Interviewer: The target is acyl carrier protein from Lentzea: MSEVFVEVADLVGQVTDLPAEEIAADARFDSLANWTSYDALRLLTGIEQKFAVRLDLQEYFAIKDVGGLVAAVASAQEKSG

The starting nanobody, numbered sequentially, is: QVQLQESGGGLVQPGGSLRLSCAASGDISRINYMGWYRQAPGHQRELVAVKGRDGNTFYTESVKGRFTISRDNARKMVYLQMNSLKPEDTAVYYCNALRVWIVPGRLGSDDYWGQGTQVTVSS

Co-folded model of the target and the binder:
Amino acid sequence: MSEVFVEVADLVGQVTDLPAEEIAADARFDSLANWTSYDALRLLTGIEQKFAVRLDLQEYFAIKDVGGLVAAVASAQEKSG
Amino acid sequence: QVQLQESGGGLVQPGGSLRLSCAASGDISRINYMGWYRQAPGHQRELVAVKGRDGNTFYTESVKGRFTISRDNARKMVYLQMNSLKPEDTAVYYCNALRVWIVPGRLGSDDYWGQGTQVTVSS
Repeated sequence: MSEVFVEVADLVGQVTDLPAEEIAADARFDSLANWTSYDALRLLTGIEQKFAVRLDLQEYFAIKDVGGLVAAVASAQEKSG
Repeated sequence: QVQLQESGGGLVQPGGSLRLSCAASGDISRINYMGWYRQAPGHQRELVAVKGRDGNTFYTESVKGRFTISRDNARKMVYLQMNSLKPEDTAVYYCNALRVWIVPGRLGSDDYWGQGTQVTVSS
């Protein structure tokens, strides 16, 4: 739907080796195949590079679904110049 | 090319302390996150702690308040101070450095791991 969502879903799919079109906004990370704490860190690093943002690690690892990550990215973009 | 070498593992009694060290060699200028993972027999390797260049830090819940990660970027060192050790902390501990790169439509990663250092907490 949003450009941020599309790009986040694309990165999630690449990290998990899942088709991006199968990644729904309410998809929980702990329900995705191949999801590990290492994949979570790879995703974070990709997100920070793609969107030129920095996310708080404690908050990032507490995010449970793709929609929550999209909201965090959008919030971080509002703070960046 | 980045190379990582851990040291400081060993056998300790419950309640004891250990300090793990990870020496990096090579160019770490493009590495933001460095940290520690552990793997016990029959389990997946799990994140213990990670620290970014800017001081951004995460600890897995089971080690909060007991473990402290620190970095010395000038010396290319990462440390894990492990206090109040429990038998469930028994594992091989790996140092990790992660470089992620993006081209249009593609995410790749260069991940660097040390050889691992055994930590055993005997009950």

Designer: All structures and outcomes here are computed predictions, not measurements.

Interviewer: What does p.Asp111Glu do in the binder's CDR3 loop?

Designer: The mutant ranks better and becomes the parent. The longer glutamate keeps the charge and still lies against target Tyr38, but loses the hydrogen bond to it. The benefit may come from new hydrogen bonds elsewhere, linking binder Tyr37 to target Ser37 and the binder's Tyr59 backbone to target Gln58.

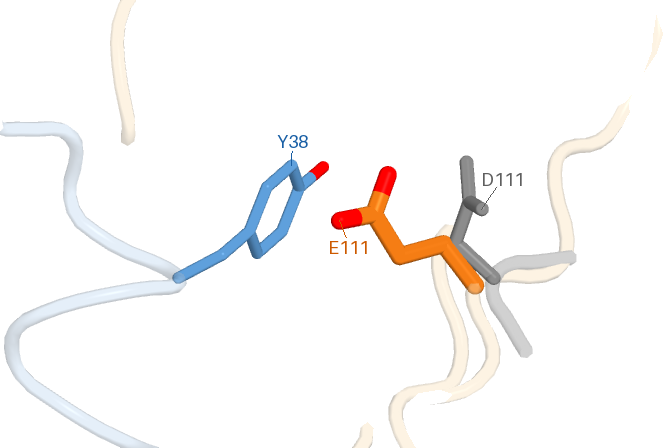
The p.Asp111Glu mutation beside target Tyr38, with the old side chain gray, the new one orange and target residues blue. Dashes in these pictures mark polar contacts in a single prediction; some don't hold up in repeat predictions, and the text doesn't count them.

Interviewer: What about p.Tyr59Pro in CDR2 with p.Leu107Phe in CDR3?

Designer: That is a far poorer predicted binder. Proline, which has no backbone NH, loses the bond to target Gln58. Phenylalanine still meets target Leu11 and Val15 but gives up Arg42 and Gly46. Either mutation could be responsible.

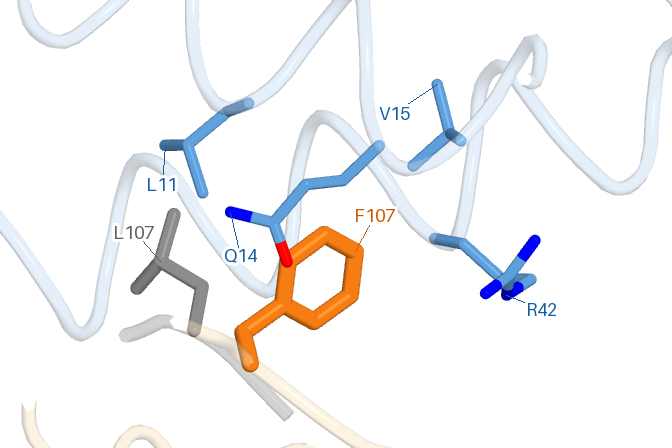
The p.Leu107Phe mutation with target Leu11, Gln14, Val15 and Arg42.

Interviewer: And p.Asp54Gly with p.Asn56Ser, both in CDR2?

Designer: The modelled interaction gets stronger, and both carry forward. Binder position 54 only grazes target Arg54 either way. The small serine keeps the hydrogen bond to the target's Leu57 backbone and trades the one to Leu55 for one to Asp56. A hydroxyl plausibly suits that acidic neighbor, though its effect isn't isolated.

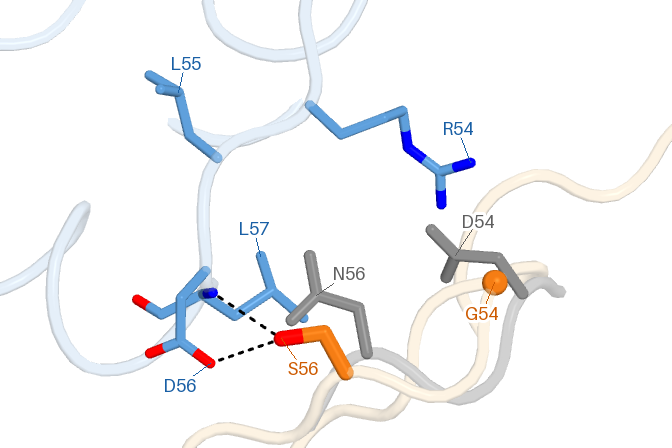
The p.Asn56Ser and p.Asp54Gly mutations with target Arg54, Leu55, Asp56 and Leu57.

Interviewer: How do p.Ser56Arg, p.Phe58Leu and p.Val100Leu fare?

Designer: They rank far worse. Arginine forms a salt bridge with target Glu48, but loses serine's bonds and brings positive charge close to target Arg54. Both leucines keep their predecessors' partners, and the one at 100 adds target Leu41. Charge repulsion or the missing aromatic ring may outweigh the additions.

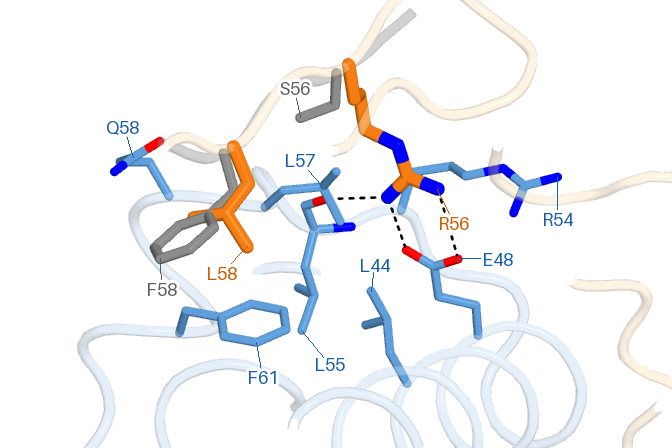
The p.Ser56Arg and p.Phe58Leu mutations with target Leu44, Glu48, Arg54, Leu55, Leu57, Gln58 and Phe61.

Interviewer: What about p.Ser56Leu, p.Thr57Ala and p.Gly105Ala?

Designer: Together they bring a large predicted loss. Leucine has no hydroxyl to bond with target Asp56 and only brushes target Leu57. The alanines make backbone hydrogen bonds to target Gln58 and Gln14, respectively, so I suspect the loss of serine.

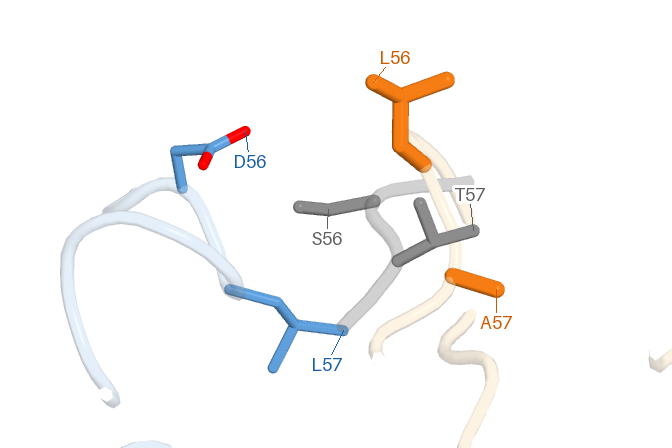
The p.Ser56Leu and p.Thr57Ala mutations with target Asp56 and Leu57.

Interviewer: And p.Gly105Tyr with p.Leu107Pro in CDR3?

Designer: This mutant ranks worse. Tyrosine rests against target Gln14 and hydrogen-bonds to Arg42. Proline, however, loses leucine's hydrophobic contact with target Leu11 and Val15 and its backbone bonds to Gln14 and Arg42, which may cost more than tyrosine adds.

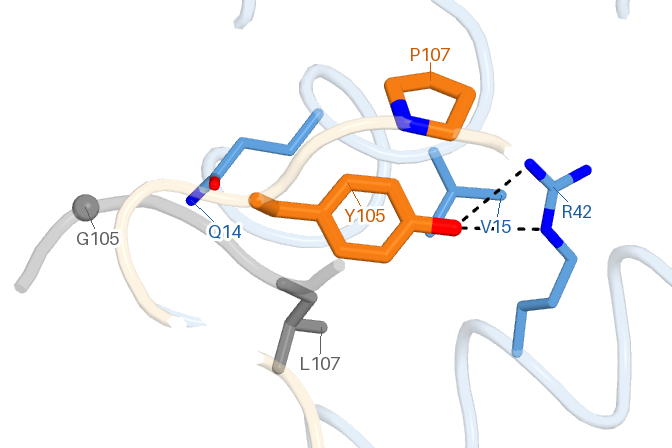
The p.Leu107Pro and p.Gly105Tyr mutations with target Gln14, Val15 and Arg42.

Interviewer: What does p.Val50Ala do alone in CDR2?

Designer: It is predicted to be strongly deleterious. Valine lightly touches target Leu41, Leu57 and Phe61, while alanine skims only Leu57. Such faint contacts hardly explain so large an effect, but valine may fill space beside this hydrophobic patch or support neighboring binder residues.

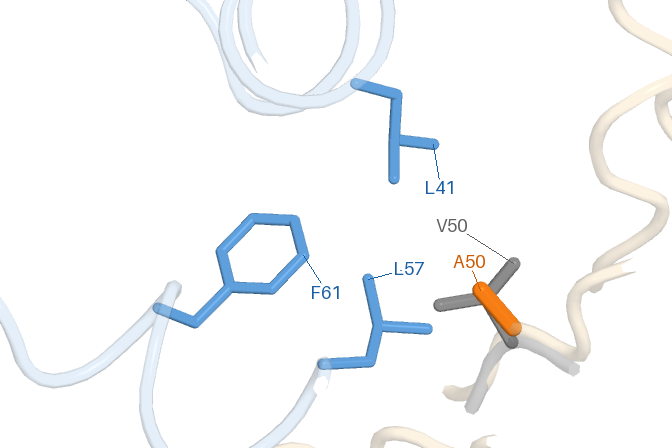
The p.Val50Ala mutation with target Leu41, Leu57 and Phe61.

Interviewer: How about p.Phe58Trp, p.Val100Leu and p.Ser109Ile?

Designer: The modelled interaction gets much weaker. Tryptophan keeps target Leu57 and Phe61 but loses Gln58, leucine shifts from target Arg42 and Thr45 to Gln49, and isoleucine settles against Arg42. Every replacement is larger, so the added bulk may disturb the fit.

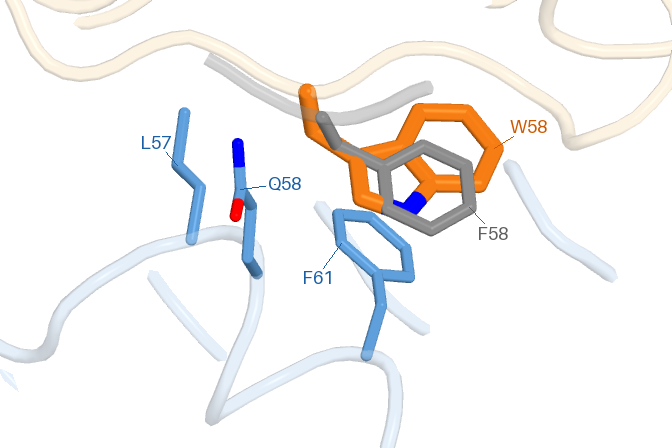
The p.Phe58Trp mutation with target Leu57, Gln58 and Phe61.

Interviewer: And p.Tyr33Phe in CDR1, with p.Arg106Lys and p.Gly108Tyr?

Designer: The result is a poorer predicted binder. Phenylalanine adds contact with target Leu44 and Leu57, but lacks the hydroxyl that bonds to Thr45. Lysine loses the backbone bond to target Gln14, and the new tyrosine finds no lasting partner. The lost polar contacts may matter more than the hydrophobic additions.

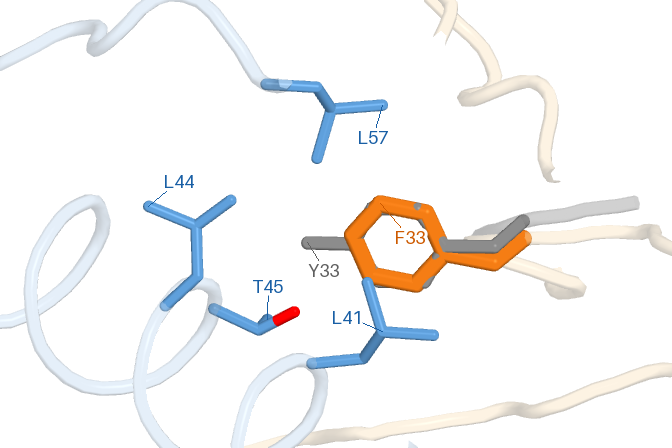
The p.Tyr33Phe mutation with target Leu41, Leu44, Thr45 and Leu57.

Interviewer: What happens with p.Leu98Gln, p.Arg106Asn and p.Glu111Asp in CDR3?

Designer: They rank far worse. Glutamine leaves target Leu41 for Tyr38 and Arg42, removing a leucine-to-leucine contact that probably matters. Asparagine keeps the backbone bond to target Gln14. Aspartate regains its bond to target Tyr38 but reverses an earlier predicted gain.

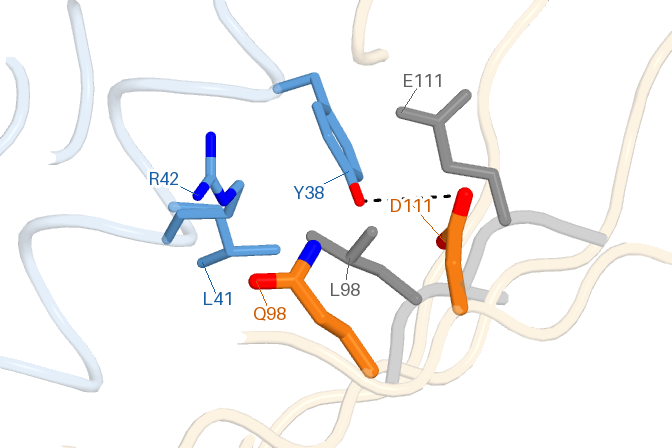
The p.Leu98Gln and p.Glu111Asp mutations with target Tyr38, Leu41 and Arg42.

Interviewer: And p.Tyr59Gln with p.Leu98Phe?

Designer: The predicted loss is large. Glutamine drops the backbone bond to target Gln58. Phenylalanine reaches target Tyr38 and Arg42 as well as Leu41, yet binder Tyr33 and Tyr37 lose their bonds to target Thr45 and Ser37. The ring may be too bulky here.

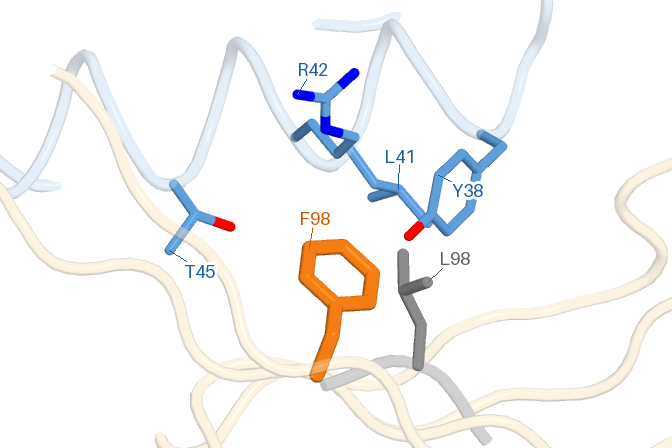
The p.Leu98Phe mutation with target Tyr38, Leu41, Arg42 and Thr45.

Interviewer: What about p.Thr57Leu with p.Arg106Ser?

Designer: That pair is predicted to be deleterious. Both binder positions keep their backbone hydrogen bonds, to target Gln58 and Gln14 respectively, so the contacts don't explain the result.

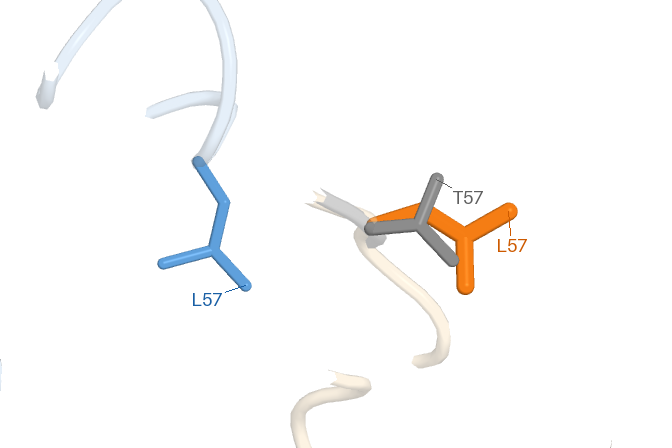
The binder's p.Thr57Leu mutation beside the target's Leu57.

Interviewer: What does p.Ser109Val do alone in CDR3?

Designer: It makes a far poorer predicted binder. Serine only grazes target Arg42, and valine grazes Arg42 and Thr45. Elsewhere, binder Tyr33, Tyr37 and Tyr59 lose their bonds to target Thr45, Ser37 and Gln58, suggesting that a branched, nonpolar residue here shifts how the binder sits.

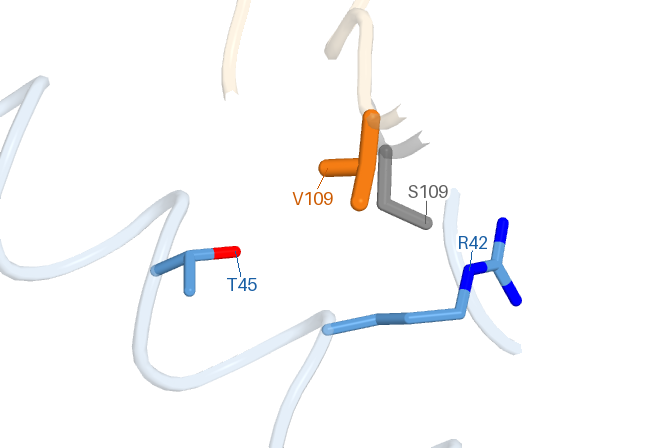
The p.Ser109Val mutation with target Arg42 and Thr45.

Interviewer: And p.Val100Ser with p.Gly105Asn?

Designer: The mutant ranks far worse. Serine hydrogen-bonds to target Thr45 and, through its backbone, Gln49, but loses valine's contact with Arg42. Asparagine adds a backbone bond to target Gln14. New hydrogen bonds may not compensate for losing valine's shape or glycine's flexibility.

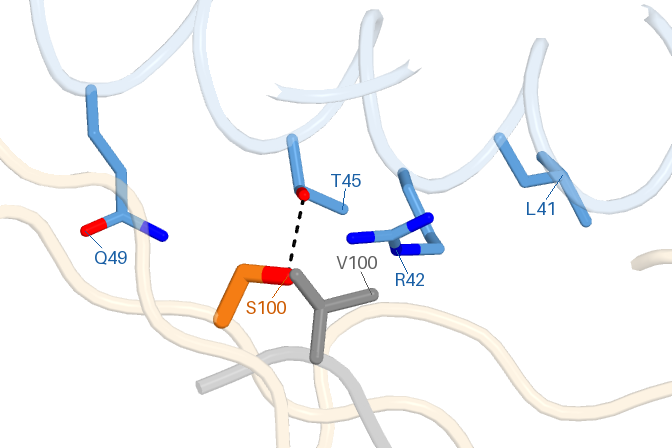
The p.Val100Ser mutation with target Leu41, Arg42, Thr45 and Gln49.

Interviewer: How do p.Leu98Ile, p.Leu107Ile and p.Asp110Ala fare?

Designer: They give a predicted gain, and this mutant becomes the parent. Binder Ile98 keeps target Leu41 and adds Tyr38. Binder Ile107 retains its backbone bonds and its contact with target Arg42, but leaves Leu11, Val15 and Gly46. Alanine removes a charge that had no steady target partner and just brushes Tyr38. Binder Ser109 now hydrogen-bonds to target Tyr38, while framework Tyr37 and Trp113 lose contact with it. CDR3 may fit this helix better, but no single mutation can take the credit.

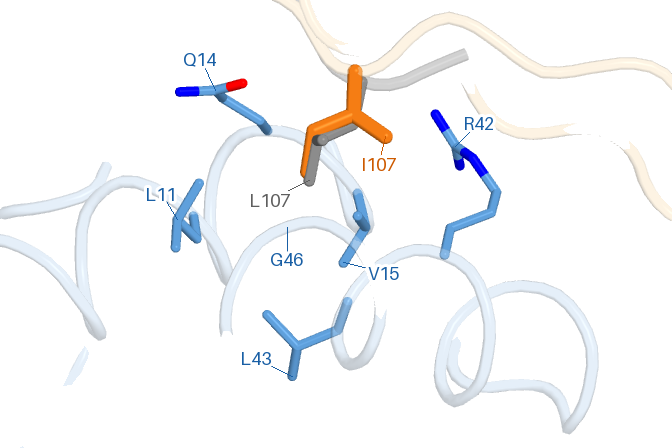
The p.Leu107Ile mutation with target Leu11, Gln14, Val15, Arg42, Leu43 and Gly46.

Interviewer: What about p.Ser56Val with p.Arg106Thr?

Designer: The modelled interaction gets weaker. Valine stays against target Leu57 but loses serine's hydrogen bonds to that residue and Asp56. Threonine preserves the backbone bond to target Gln14, so the missing serine hydroxyl is again the likelier cause.

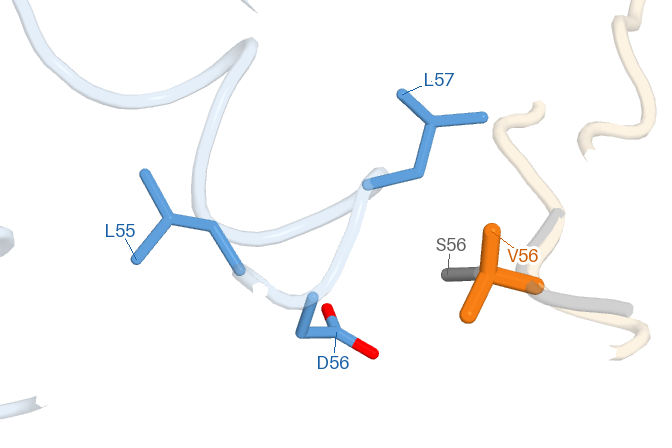
The p.Ser56Val mutation with target Leu55, Asp56 and Leu57.

Interviewer: And p.Gly52Leu, p.Tyr59Arg and p.Ile98His?

Designer: These are predicted to be strongly deleterious. In CDR2, leucine makes firmer contact with target Leu57, and arginine keeps the backbone bond to Gln58. The more polar histidine loses target Leu41, and binder Ser109 lets go of Tyr38. Those losses may be responsible.

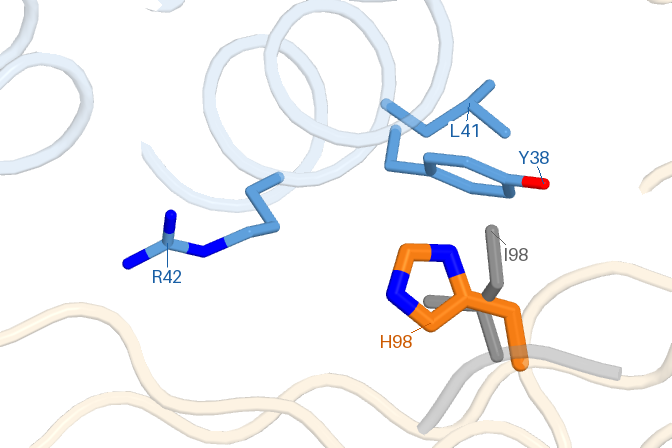
The p.Ile98His mutation with target Tyr38, Leu41 and Arg42.

Interviewer: What happens with p.Ile102Leu, p.Ile107Leu and p.Ala110Asp?

Designer: They rank worse than the parent. Binder position 102 meets target Gln49 either way. Leucine at 107 regains target Leu11 and Gly46 but loses Arg42, while aspartate restores a charge that only skims Tyr38. Undoing the earlier mutations at 107 and 110 may explain the decline, though 102 could contribute.

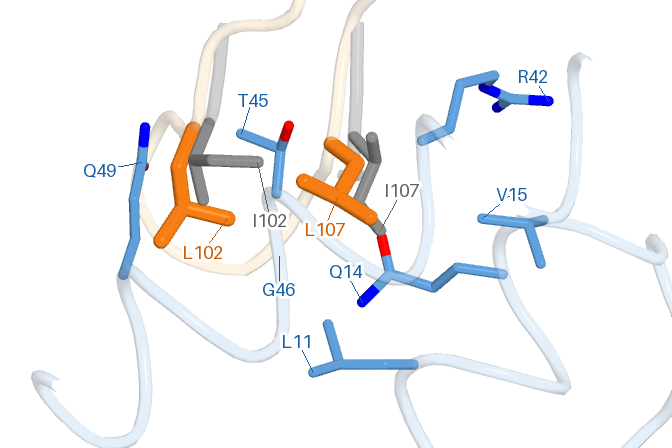
The p.Ile107Leu and p.Ile102Leu mutations with target Leu11, Gln14, Val15, Arg42, Thr45, Gly46 and Gln49.

Interviewer: Which design ranks best overall?

Designer: The one carrying p.Asp54Gly, p.Asn56Ser, p.Leu98Ile, p.Leu107Ile, p.Asp110Ala and p.Asp111Glu. It is a far better predicted binder than the start, with a confidently modelled interface.

Its sequence is: QVQLQESGGGLVQPGGSLRLSCAASGDISRINYMGWYRQAPGHQRELVAVKGRGGSTFYTESVKGRFTISRDNARKMVYLQMNSLKPEDTAVYYCNAIRVWIVPGRIGSAEYWGQGTQVTVSS

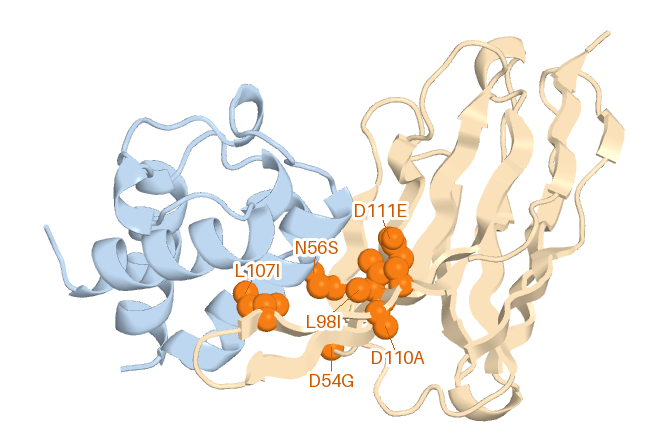
The whole final complex, with the target pale blue, the binder pale orange and side chains that differ from the start as orange spheres.

Interviewer: What does this target want from a binder?

Designer: The predictions favor hydrophobic cover for target Leu41, Leu57 and Phe61, supplied by binder Tyr33, Leu47, Phe58 and a medium-sized aliphatic residue at 98, with Val50 alongside. Around that patch they favor well-placed hydroxyls: binder Ser56 for target Asp56, Tyr33 for target Thr45, Tyr37 for target Ser37, and Ser109 for target Tyr38 and Arg42.

In CDR3 they also favor keeping Val100, glutamate over aspartate at 111, and Ile98, Ile107 and Ala110 as a set. The binder's backbone contributes too, bonding to target Gln58 from position 59 and to target Gln14 from 106 and 107.

The clearest mutations to avoid are alanine at binder position 50 and valine at 109, each a large predicted loss alone. Evidence from combined mutations is less certain, but argues against proline at 59 or 107, nonpolar or long cationic residues at 56, and polar or aromatic residues at 98. Extra contacts often accompany poorer predictions when existing hydrogen bonds are lost.